Researcher: The target is a winged helix-turn-helix domain-containing protein from Bacillota, possibly just one domain of it. Our binder is a 79-residue helical minibinder.

Target sequence: LMGALGSNTTAQEKTLLAFKGLTIDLNTYTVHTNKEEISLTGKELELLKFFTSNPGQVFTKTQLFRNVWDDNYIEDDNTVMVHIRKLRKKIEINPSNPKFIQTVWGIGYKFVGEKLED

Starting binder: SPEMEAEVMRMYRAFKRYLKGLIRNEGYSERRAMRIIKDAEIEVEENVQDPEEKALMLRLARELRKRVVEVIKELAAAQ

Structure prediction before any mutation:
């Protein structure tokens, strides 16, 4: 997935990111878990979109902040952690034992999911 | 279990190396490094279910704090 850094995949090429138990429609900005549509805030959705567009890749809190929050925001130590927690509460079956948004202790987070191809 | 401890130790070594790099190469202050460790403790408290794994990780975070102080002192002595 080293090519993901240079990949500016347009929404037109991929309108749906589908994983086992989690689907993101990039065109309508809707998210489904086990066929249930869930409501995310704008930043929660942007964070999830960033993760699911880069499966398996570890990002530090600083990298997540820079990619999801624009240059007009001042990085707060808690901002990323709070949004990870909120996102886990909404998409994980058990937020205390997350399967999608996994912690890489002390470094950052990664998204893990069985991608449903085609 | 030995598998749990091995995995935690692998994560600890990676975290320690990452912190040392931030201090030595990026100029992170002791305060910034300690805040990173505090955030890691919060993540453990909120997200690690196994009490034995949690206790081990929190103990290792305390060791990281000591190591950060040592690295900062080493850099000061080298100047």
């Amino acid at each position: 997935l080293m090519g993901a850094l240079g990949s500016n995949t347009t929404a037109q090429e991929k309108t749906l990111l589908a994983f086992k138990g989690l689907t993101i429609d990039l065109n309508t900005y809707t998210v489904h878990t086990n066929k249930e549509e869930i409501s995310l805030t704008g930043k929660e959705l942007e964070l999830l979109k960033f993760f699911t567009s880069n499966p398996g890749q570890v990002f530090t809190k600083t990298q997540l902040f820079r990619n999801v929050w624009d240059d007009n925001y001042i990085e707060d130590d808690n901002t990323v952690m709070v949004h990870i927690r909120k996102l886990r509460k909404k998409i994980e079956i058990n937020p205390s034992n997350p399967k999608f948004i996994q912690t890489v202790w002390g470094i950052g987070y990664k998204f893990v999911g069985e991608k449903l191809e085609d | 279990s030995p598998e749990m401890e091995a995995e935690v130790m692998r994560m600890y070594r990676a975290f320690k190396r990452y912190l040392k790099g931030l201090i030595r190469n990026e100029g992170y202050s002791e305060r910034r490094a300690m805040r990173i460790i505090k955030d890691a403790e919060i993540e453990v408290e909120e997200n690690v279910q196994d009490p034995e794994e949690k206790a081990l990780m929190l103990r290792l975070a305390r060791e990281l704090r000591k190591r950060v102080v040592e690295v900062i002192k080493e850099l000061a002595a080298a100047q």

What is the site like?

Modeller: It spans helices bearing the target's Lys61, Asp77, Met81 and Arg85, a strand bearing Thr103, and a loop with Trp105 and Gly106 leading into Ile107. All structures and binding effects here are computed, not measured. Each mutant is compared with the parent, the best design so far.

Researcher: Take Tyr12Trp + Tyr18Asn. The binder's Tyr12 grazes the target's Trp105, and Tyr18 rests against Thr60 and Ile107. Is the mutant predicted to strengthen or weaken binding?

Modeller: Predicted to weaken it, and no reliable pose emerges. Small, polar asparagine probably cannot cover Ile107 as a ring does, though the tryptophan may share the blame.

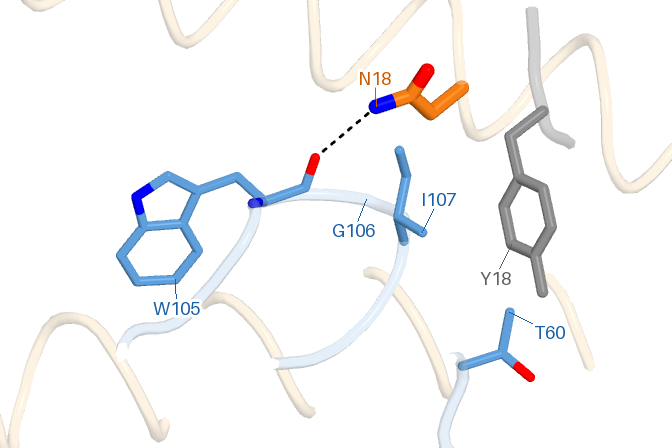
Tyr18Asn near the target's Thr60, Trp105, Gly106 and Ile107, with the old side chain gray, the new one orange and target residues blue. Here and below, any dashes link polar atoms that lie close in one sampled model; the text counts only contacts that most of the models share.

Researcher: In Met11Gln + Asn47Gln + Met57Lys, both methionines lie against the target's Trp105, while Asn47 brushes Arg88, Pro95 and Ser96. Would you expect this to raise or lower binding?

Modeller: Raise it, most likely, so this becomes the parent. Gln11 and Lys57 still meet Trp105, although the binder's Ala40 loosens against it. Gln47 hydrogen-bonds to the target's Thr103, perhaps through its longer reach, but no edit can be credited separately.

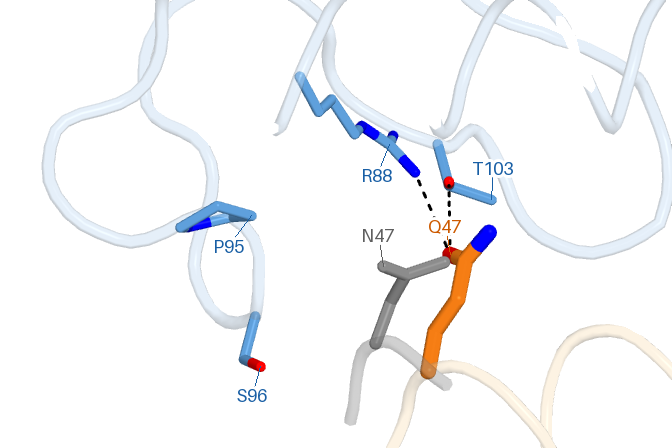
Asn47Gln with the target's Arg88, Pro95, Ser96 and Thr103.

Researcher: What is the impact of Ala40Leu + Val44Met? On the binder's second helix, Ala40 skims the target's Trp105 and Gly106, and Val44 sits against Trp105.

Modeller: Predicted binding strength falls sharply, with no dependable placement. Both side chains grow, so I suspect crowding around the tryptophan.

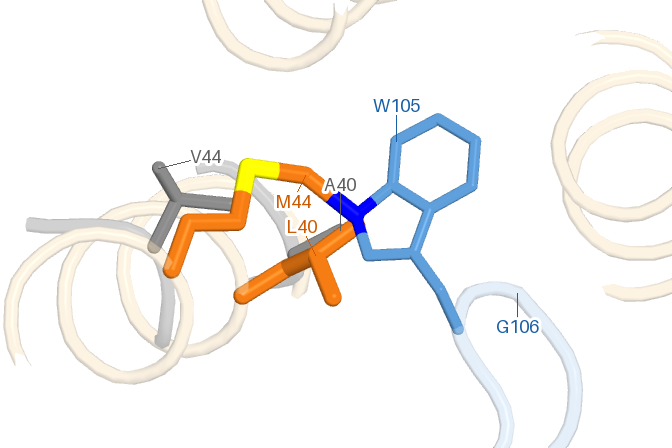
Ala40Leu + Val44Met beside the target's Trp105 and Gly106.

Researcher: The binder's Asp39 forms a salt bridge with the target's Lys61. Does Asp39Asn bind less well than the parent?

Modeller: No, it is predicted to bind better, and we keep it. Asn39 lies against the target's Met81, as does the binder's Ile42. The binder's Glu43 takes over Lys61, and its Arg32 pairs with Glu75. The aspartate starts out near the target's Asp77, so removing its charge may ease repulsion.

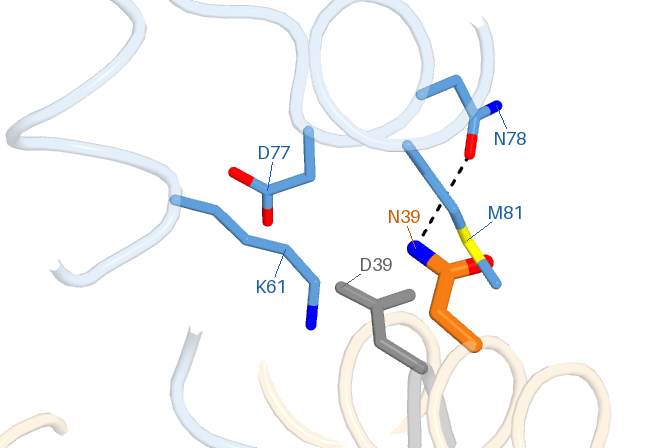
Asp39Asn with the target's Lys61, Asp77, Asn78 and Met81.

Researcher: Next is Phe15Tyr + Arg32Leu. Phe15, in the binder's first helix, covers the target's Trp105 and Gly106, and Arg32 has that salt bridge to Glu75. Stronger or weaker?

Modeller: Predicted to be much weaker, without a trustworthy pose. Leucine cannot form the salt bridge, and tyrosine's hydroxyl may fit poorly against the loop. Either could be responsible.

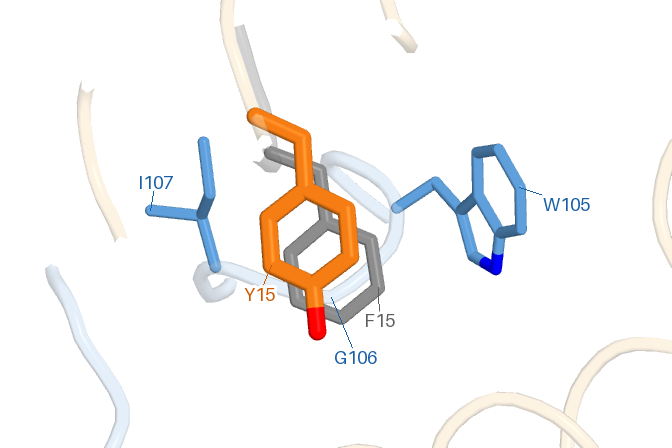
Phe15Tyr overlaid on the parent's pose, with the target's Trp105, Gly106 and Ile107.

Researcher: The binder's Met9 has no lasting contact with the target. Would Met9Glu raise or lower binding?

Modeller: Lower it greatly, most likely, as the model cannot place this mutant with confidence. Contacts don't explain that; the new charge might disturb the binder's own fold.

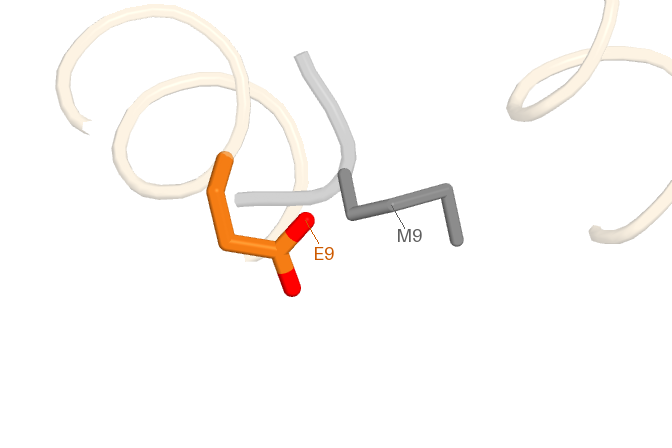
Met9Glu, with no target residue near enough to draw.

Researcher: Consider Ala40Asp + Ala55Glu + Lys57Met. Ala40 now nestles against the target's Trp105 and makes a backbone hydrogen bond to it. Lys57 also touches Trp105, while Ala55 has no regular partner. What is the impact?

Modeller: Computed binding strength drops steeply, and the pose is uncertain. Methionine at 57 is tolerated in the starting design, so I lean toward blaming a larger, charged residue at 40, though Glu55 could contribute.

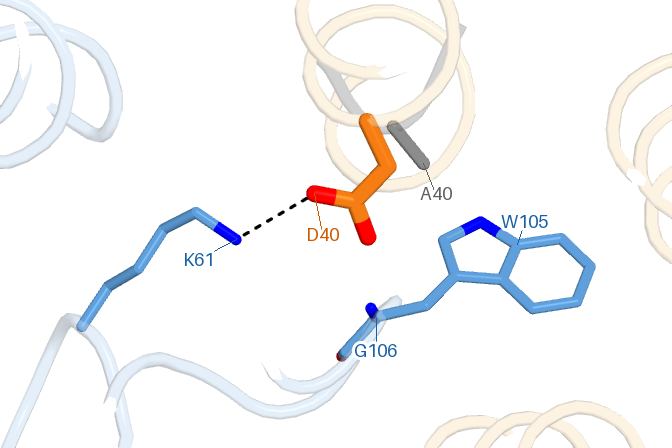
Ala40Asp with the target's Lys61, Trp105 and Gly106.

Researcher: The binder's Ala14 only just reaches the target's Ile107. Does Ala14Pro bind less well?

Modeller: Yes, far less well in the prediction, with no settled pose. Proline lacks the backbone hydrogen that a helix uses for bonding, which may matter in this parent.

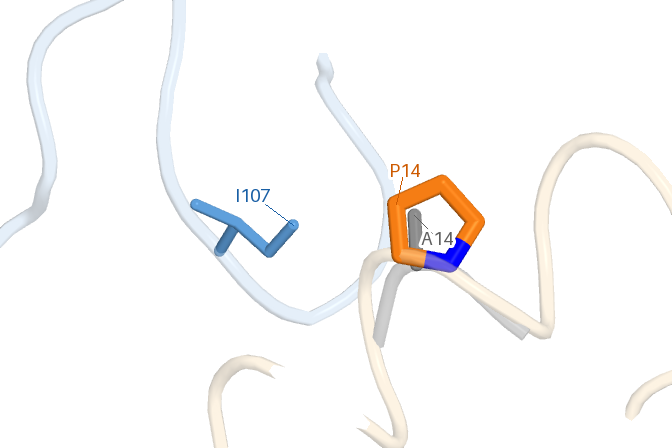
Ala14Pro overlaid on the parent's pose, with the target's Ile107.

Researcher: In Phe15Tyr + Asn39Arg + Glu46Tyr, the old residues meet the target's Trp105 and Gly106, its Met81, and its Arg85, respectively, the last through a salt bridge. Does binding strengthen or weaken?

Modeller: It is predicted to weaken greatly, with no convincing arrangement. Tyrosine at 46 gives up the charge pair, and arginine at 39 might repel the target's Lys61, but the effects cannot be separated.

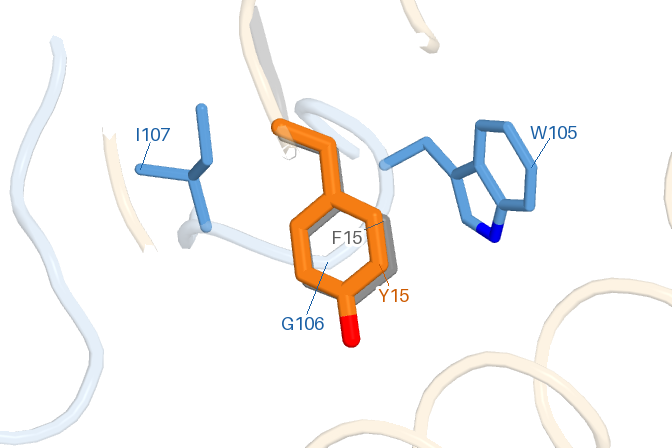
Phe15Tyr superposed on the parent's pose, near the target's Trp105, Gly106 and Ile107.

Researcher: The binder's Glu43 pairs with the target's Lys61, touches Met81 and hydrogen-bonds to the Gly106 backbone. Would Glu43Asp raise or lower binding?

Modeller: Lower it, most likely. Asp43 keeps Lys61 and Met81 but loses the backbone bond. The binder's Arg32 also parts from Glu75, and Asn39 and Ile42 leave Met81. The charge is unchanged, so glutamate's extra length appears to matter.

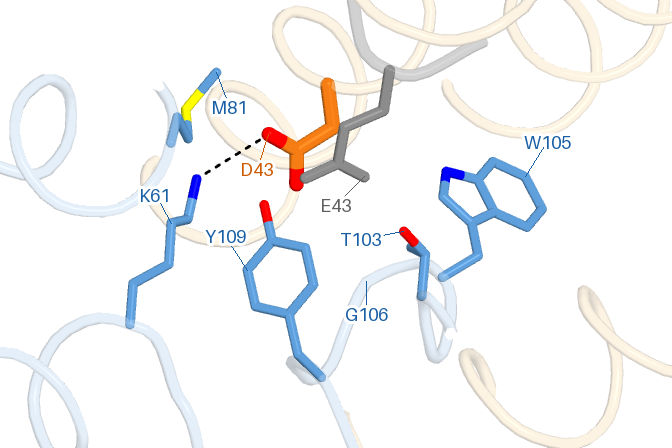
Glu43Asp among the target's Lys61, Met81, Thr103, Trp105, Gly106 and Tyr109.

Researcher: What does Ala14Phe + Phe15Tyr + Ala40Arg do? Ala14 grazes the target's Ile107, while Phe15 and Ala40 both lie against Trp105.

Modeller: Modelled binding strength decreases heavily, and no pose is reliable. Every edit adds bulk, plausibly more than this loop can accommodate.

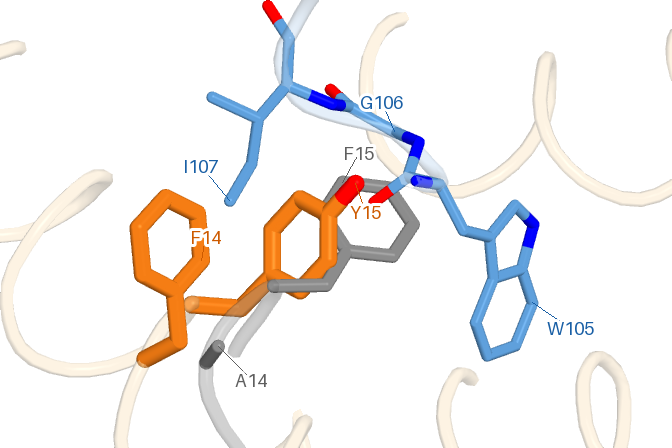
Ala14Phe + Phe15Tyr overlaid on the parent's pose, with the target's Trp105, Gly106 and Ile107.

Researcher: Does Phe15Tyr + Asn39Pro + Gln49Glu bind less well? Phe15 covers the target's Trp105 and Gly106, Asn39 touches Met81, and Gln49, in a binder loop, brushes Ser96.

Modeller: Yes, much less well by prediction, with no credible placement. Proline could distort the second helix. Phe15Tyr keeps appearing in such losses, but never alone, so it remains only a suspect.

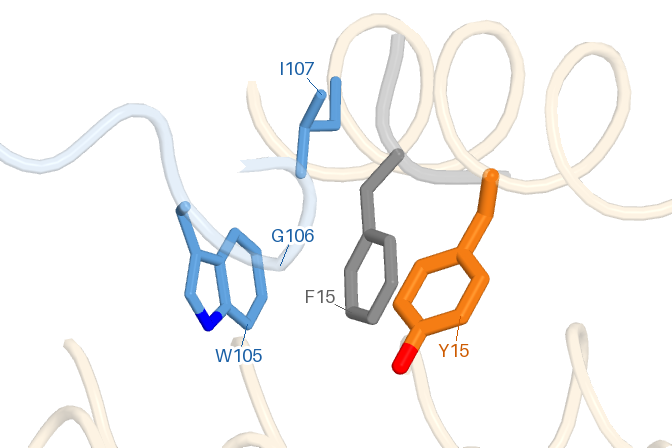
Phe15Tyr set on the parent's pose, beside the target's Trp105, Gly106 and Ile107.

Researcher: Now Ala14Pro + Arg67Glu + Ile72Leu. Ala14 lightly touches the target's Ile107; the other two, on the binder's third helix, have no steady target partner. Stronger or weaker?

Modeller: Predicted to be stronger, making this the parent. Pro14 still grazes Ile107, Glu67 and Leu72 stay out of contact, and the binder's Glu43 now also leans on the target's Thr103 and Trp105. Since Ala14Pro alone fares badly, the third-helix edits apparently compensate, though the contacts don't show how.

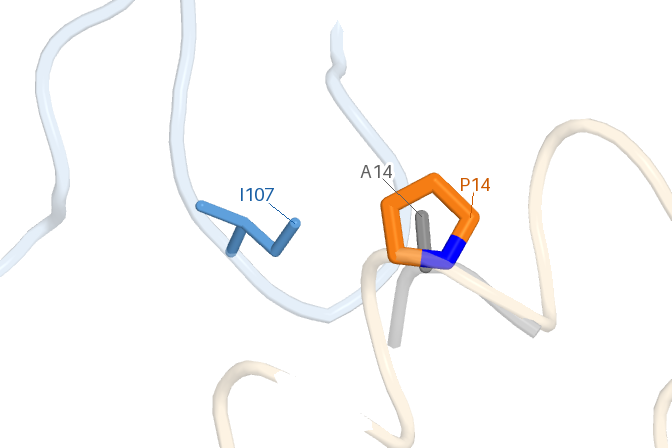
Ala14Pro next to the target's Ile107.

Researcher: In Arg13Glu + Glu45Asp, neither original binder residue consistently touches the target. Would the pair raise or lower binding?

Modeller: Raise it, most likely, and both edits carry forward. The new residues make no steady contact either. A more negative binder may suit the target's Lys61, Arg85 and Arg88, but that is conjecture.

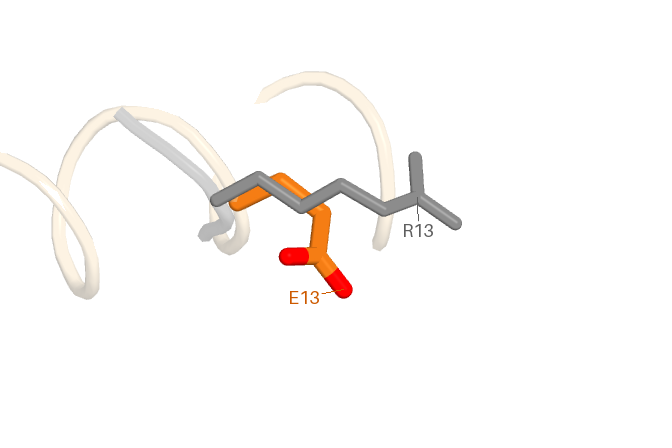
Arg13Glu, with no target residue within drawing range.

Researcher: What is the impact of Tyr18Trp + Glu43Ile + Val44Ile? Tyr18 rests on the target's Thr60 and Ile107, and Val44 on Trp105. Glu43 engages Lys61, Thr103, Trp105 and the Gly106 backbone.

Modeller: Predicted binding strength decreases greatly, leaving no dependable pose. Isoleucine can supply neither glutamate's salt bridge nor its hydrogen bond, and the other edits may add crowding.

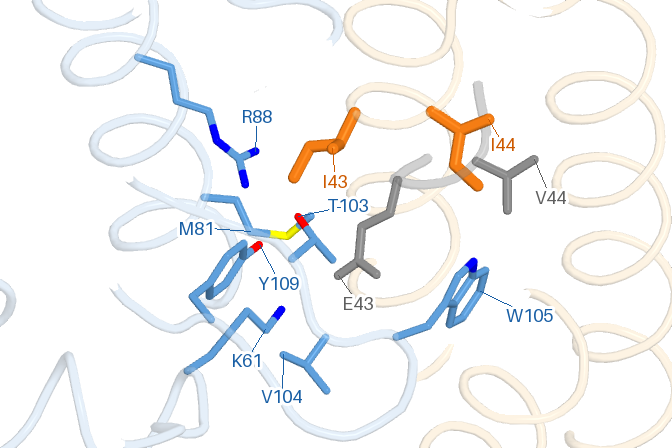
Glu43Ile + Val44Ile with the target's Lys61, Met81, Arg88, Thr103, Val104, Trp105 and Tyr109.

Researcher: The binder's Glu46 forms a salt bridge with the target's Arg85. Does Glu46Leu bind less well?

Modeller: Yes, it is expected to bind far less well. Leu46 finds no stable partner, and the interface shifts. The binder's Gln11 gains contact with Trp105, Asn39 with Asp77 and Glu43 with Met81, but Tyr18 leaves Thr60, Arg32 leaves Glu75, and Ala40 loses its backbone bond. The Arg85 pairing seems to anchor the helix.

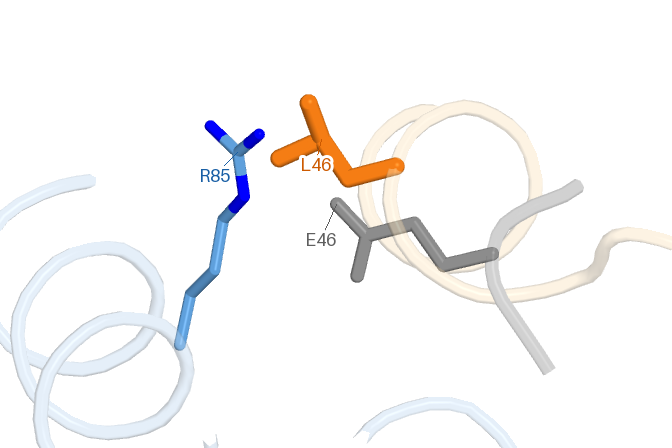
Glu46Leu opposite the target's Arg85.

Researcher: Take Phe15Trp + Glu43Thr + Glu46Arg. Phe15 covers the target's Trp105 and Gly106, and the glutamates pair with Lys61 and Arg85. Does this strengthen or weaken binding?

Modeller: Predicted to weaken it severely, with the pose unresolved. Both acids disappear, and Arg46 would probably face a like charge. The tryptophan's own effect is unknown.

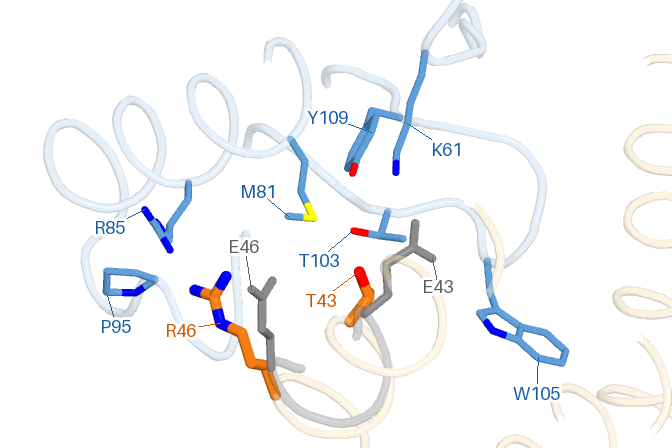
Glu43Thr + Glu46Arg with the target's Lys61, Met81, Arg85, Pro95, Thr103, Trp105 and Tyr109.

Researcher: Would Glu46Pro, again replacing the partner of the target's Arg85, raise or lower binding?

Modeller: Lower it a great deal, most likely. Pro46 makes no lasting contact, the binder's Arg32 loses Glu75, and its Glu43 no longer rests on Thr103 and Trp105. Leucine suits helices and also does badly here, so the missing charge is the likelier common cause.

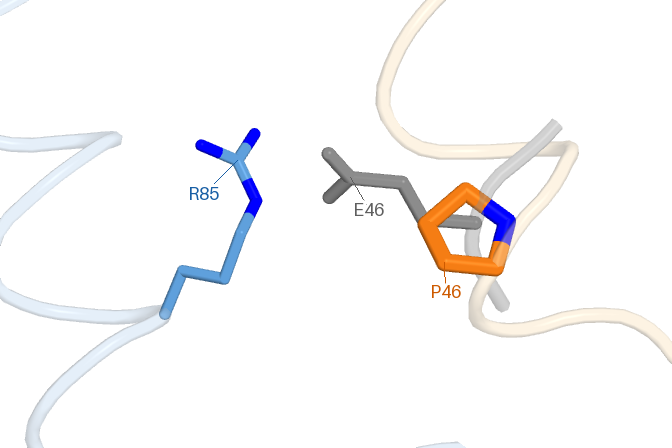
Glu46Pro opposite the target's Arg85.

Researcher: What about Phe15Pro + Asn39Ser? Phe15 lies on the target's Trp105 and Gly106, and Asn39 on Met81.

Modeller: Computed binding strength falls sharply, and the placement is unreliable. Losing the aromatic ring probably uncovers the loop, and serine may be too short for Met81.

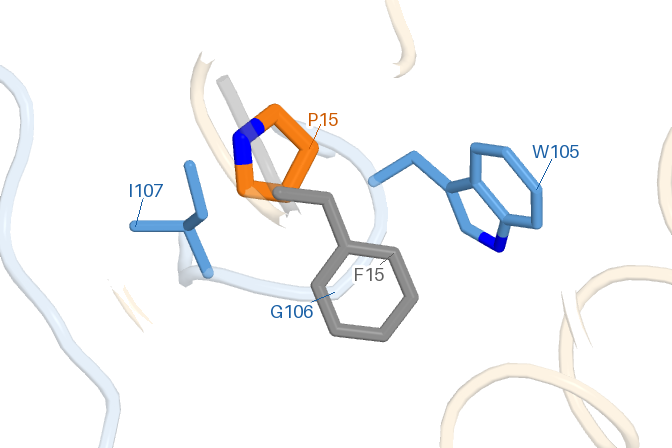
Phe15Pro overlaid on the parent's pose, with the target's Trp105, Gly106 and Ile107.

Researcher: Which design is best overall?

Modeller: The one carrying Met11Gln + Arg13Glu + Ala14Pro + Asp39Asn + Glu45Asp + Asn47Gln + Met57Lys + Arg67Glu + Ile72Leu. Its predicted binding is far better than the starting design's, and its interface is modelled with confidence.

Final binder: SPEMEAEVMRQYEPFKRYLKGLIRNEGYSERRAMRIIKNAEIEVDEQVQDPEEKALKLRLARELRKEVVEVLKELAAAQ

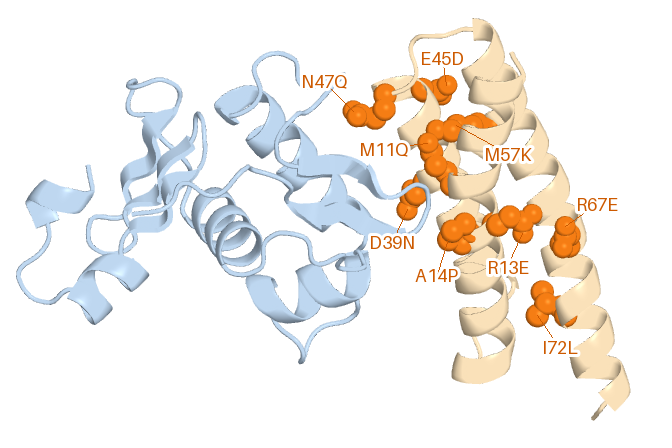
The final complex, with the target pale blue, the binder pale orange and side chains that differ from the start as orange spheres.

Researcher: So what does this target want from a binder?

Modeller: The predictions favor enclosing its Trp105 with the binder's Tyr12, Phe15, Ala40, Val44 and Lys57, while Tyr18 covers Thr60 and Ile107. Keeping phenylalanine at 15 and small side chains at 40 and 44 looks safest, though that evidence comes from combined edits.

Single edits speak more clearly. They favor glutamate at 43, long enough to reach the target's Lys61 and Gly106 backbone, and glutamate at 46, facing Arg85. Neutral asparagine is preferred to aspartate at 39, where it joins Ile42 against the target's Met81. The binder's Arg32 adds a salt bridge to Glu75.

The predictions argue against shortening Glu43, removing either of those acids, adding bulk around the target's Trp105, or replacing the binder's Met9 with glutamate. Helical prolines are best avoided too, since Pro14 is favored only alongside Glu67 and Leu72.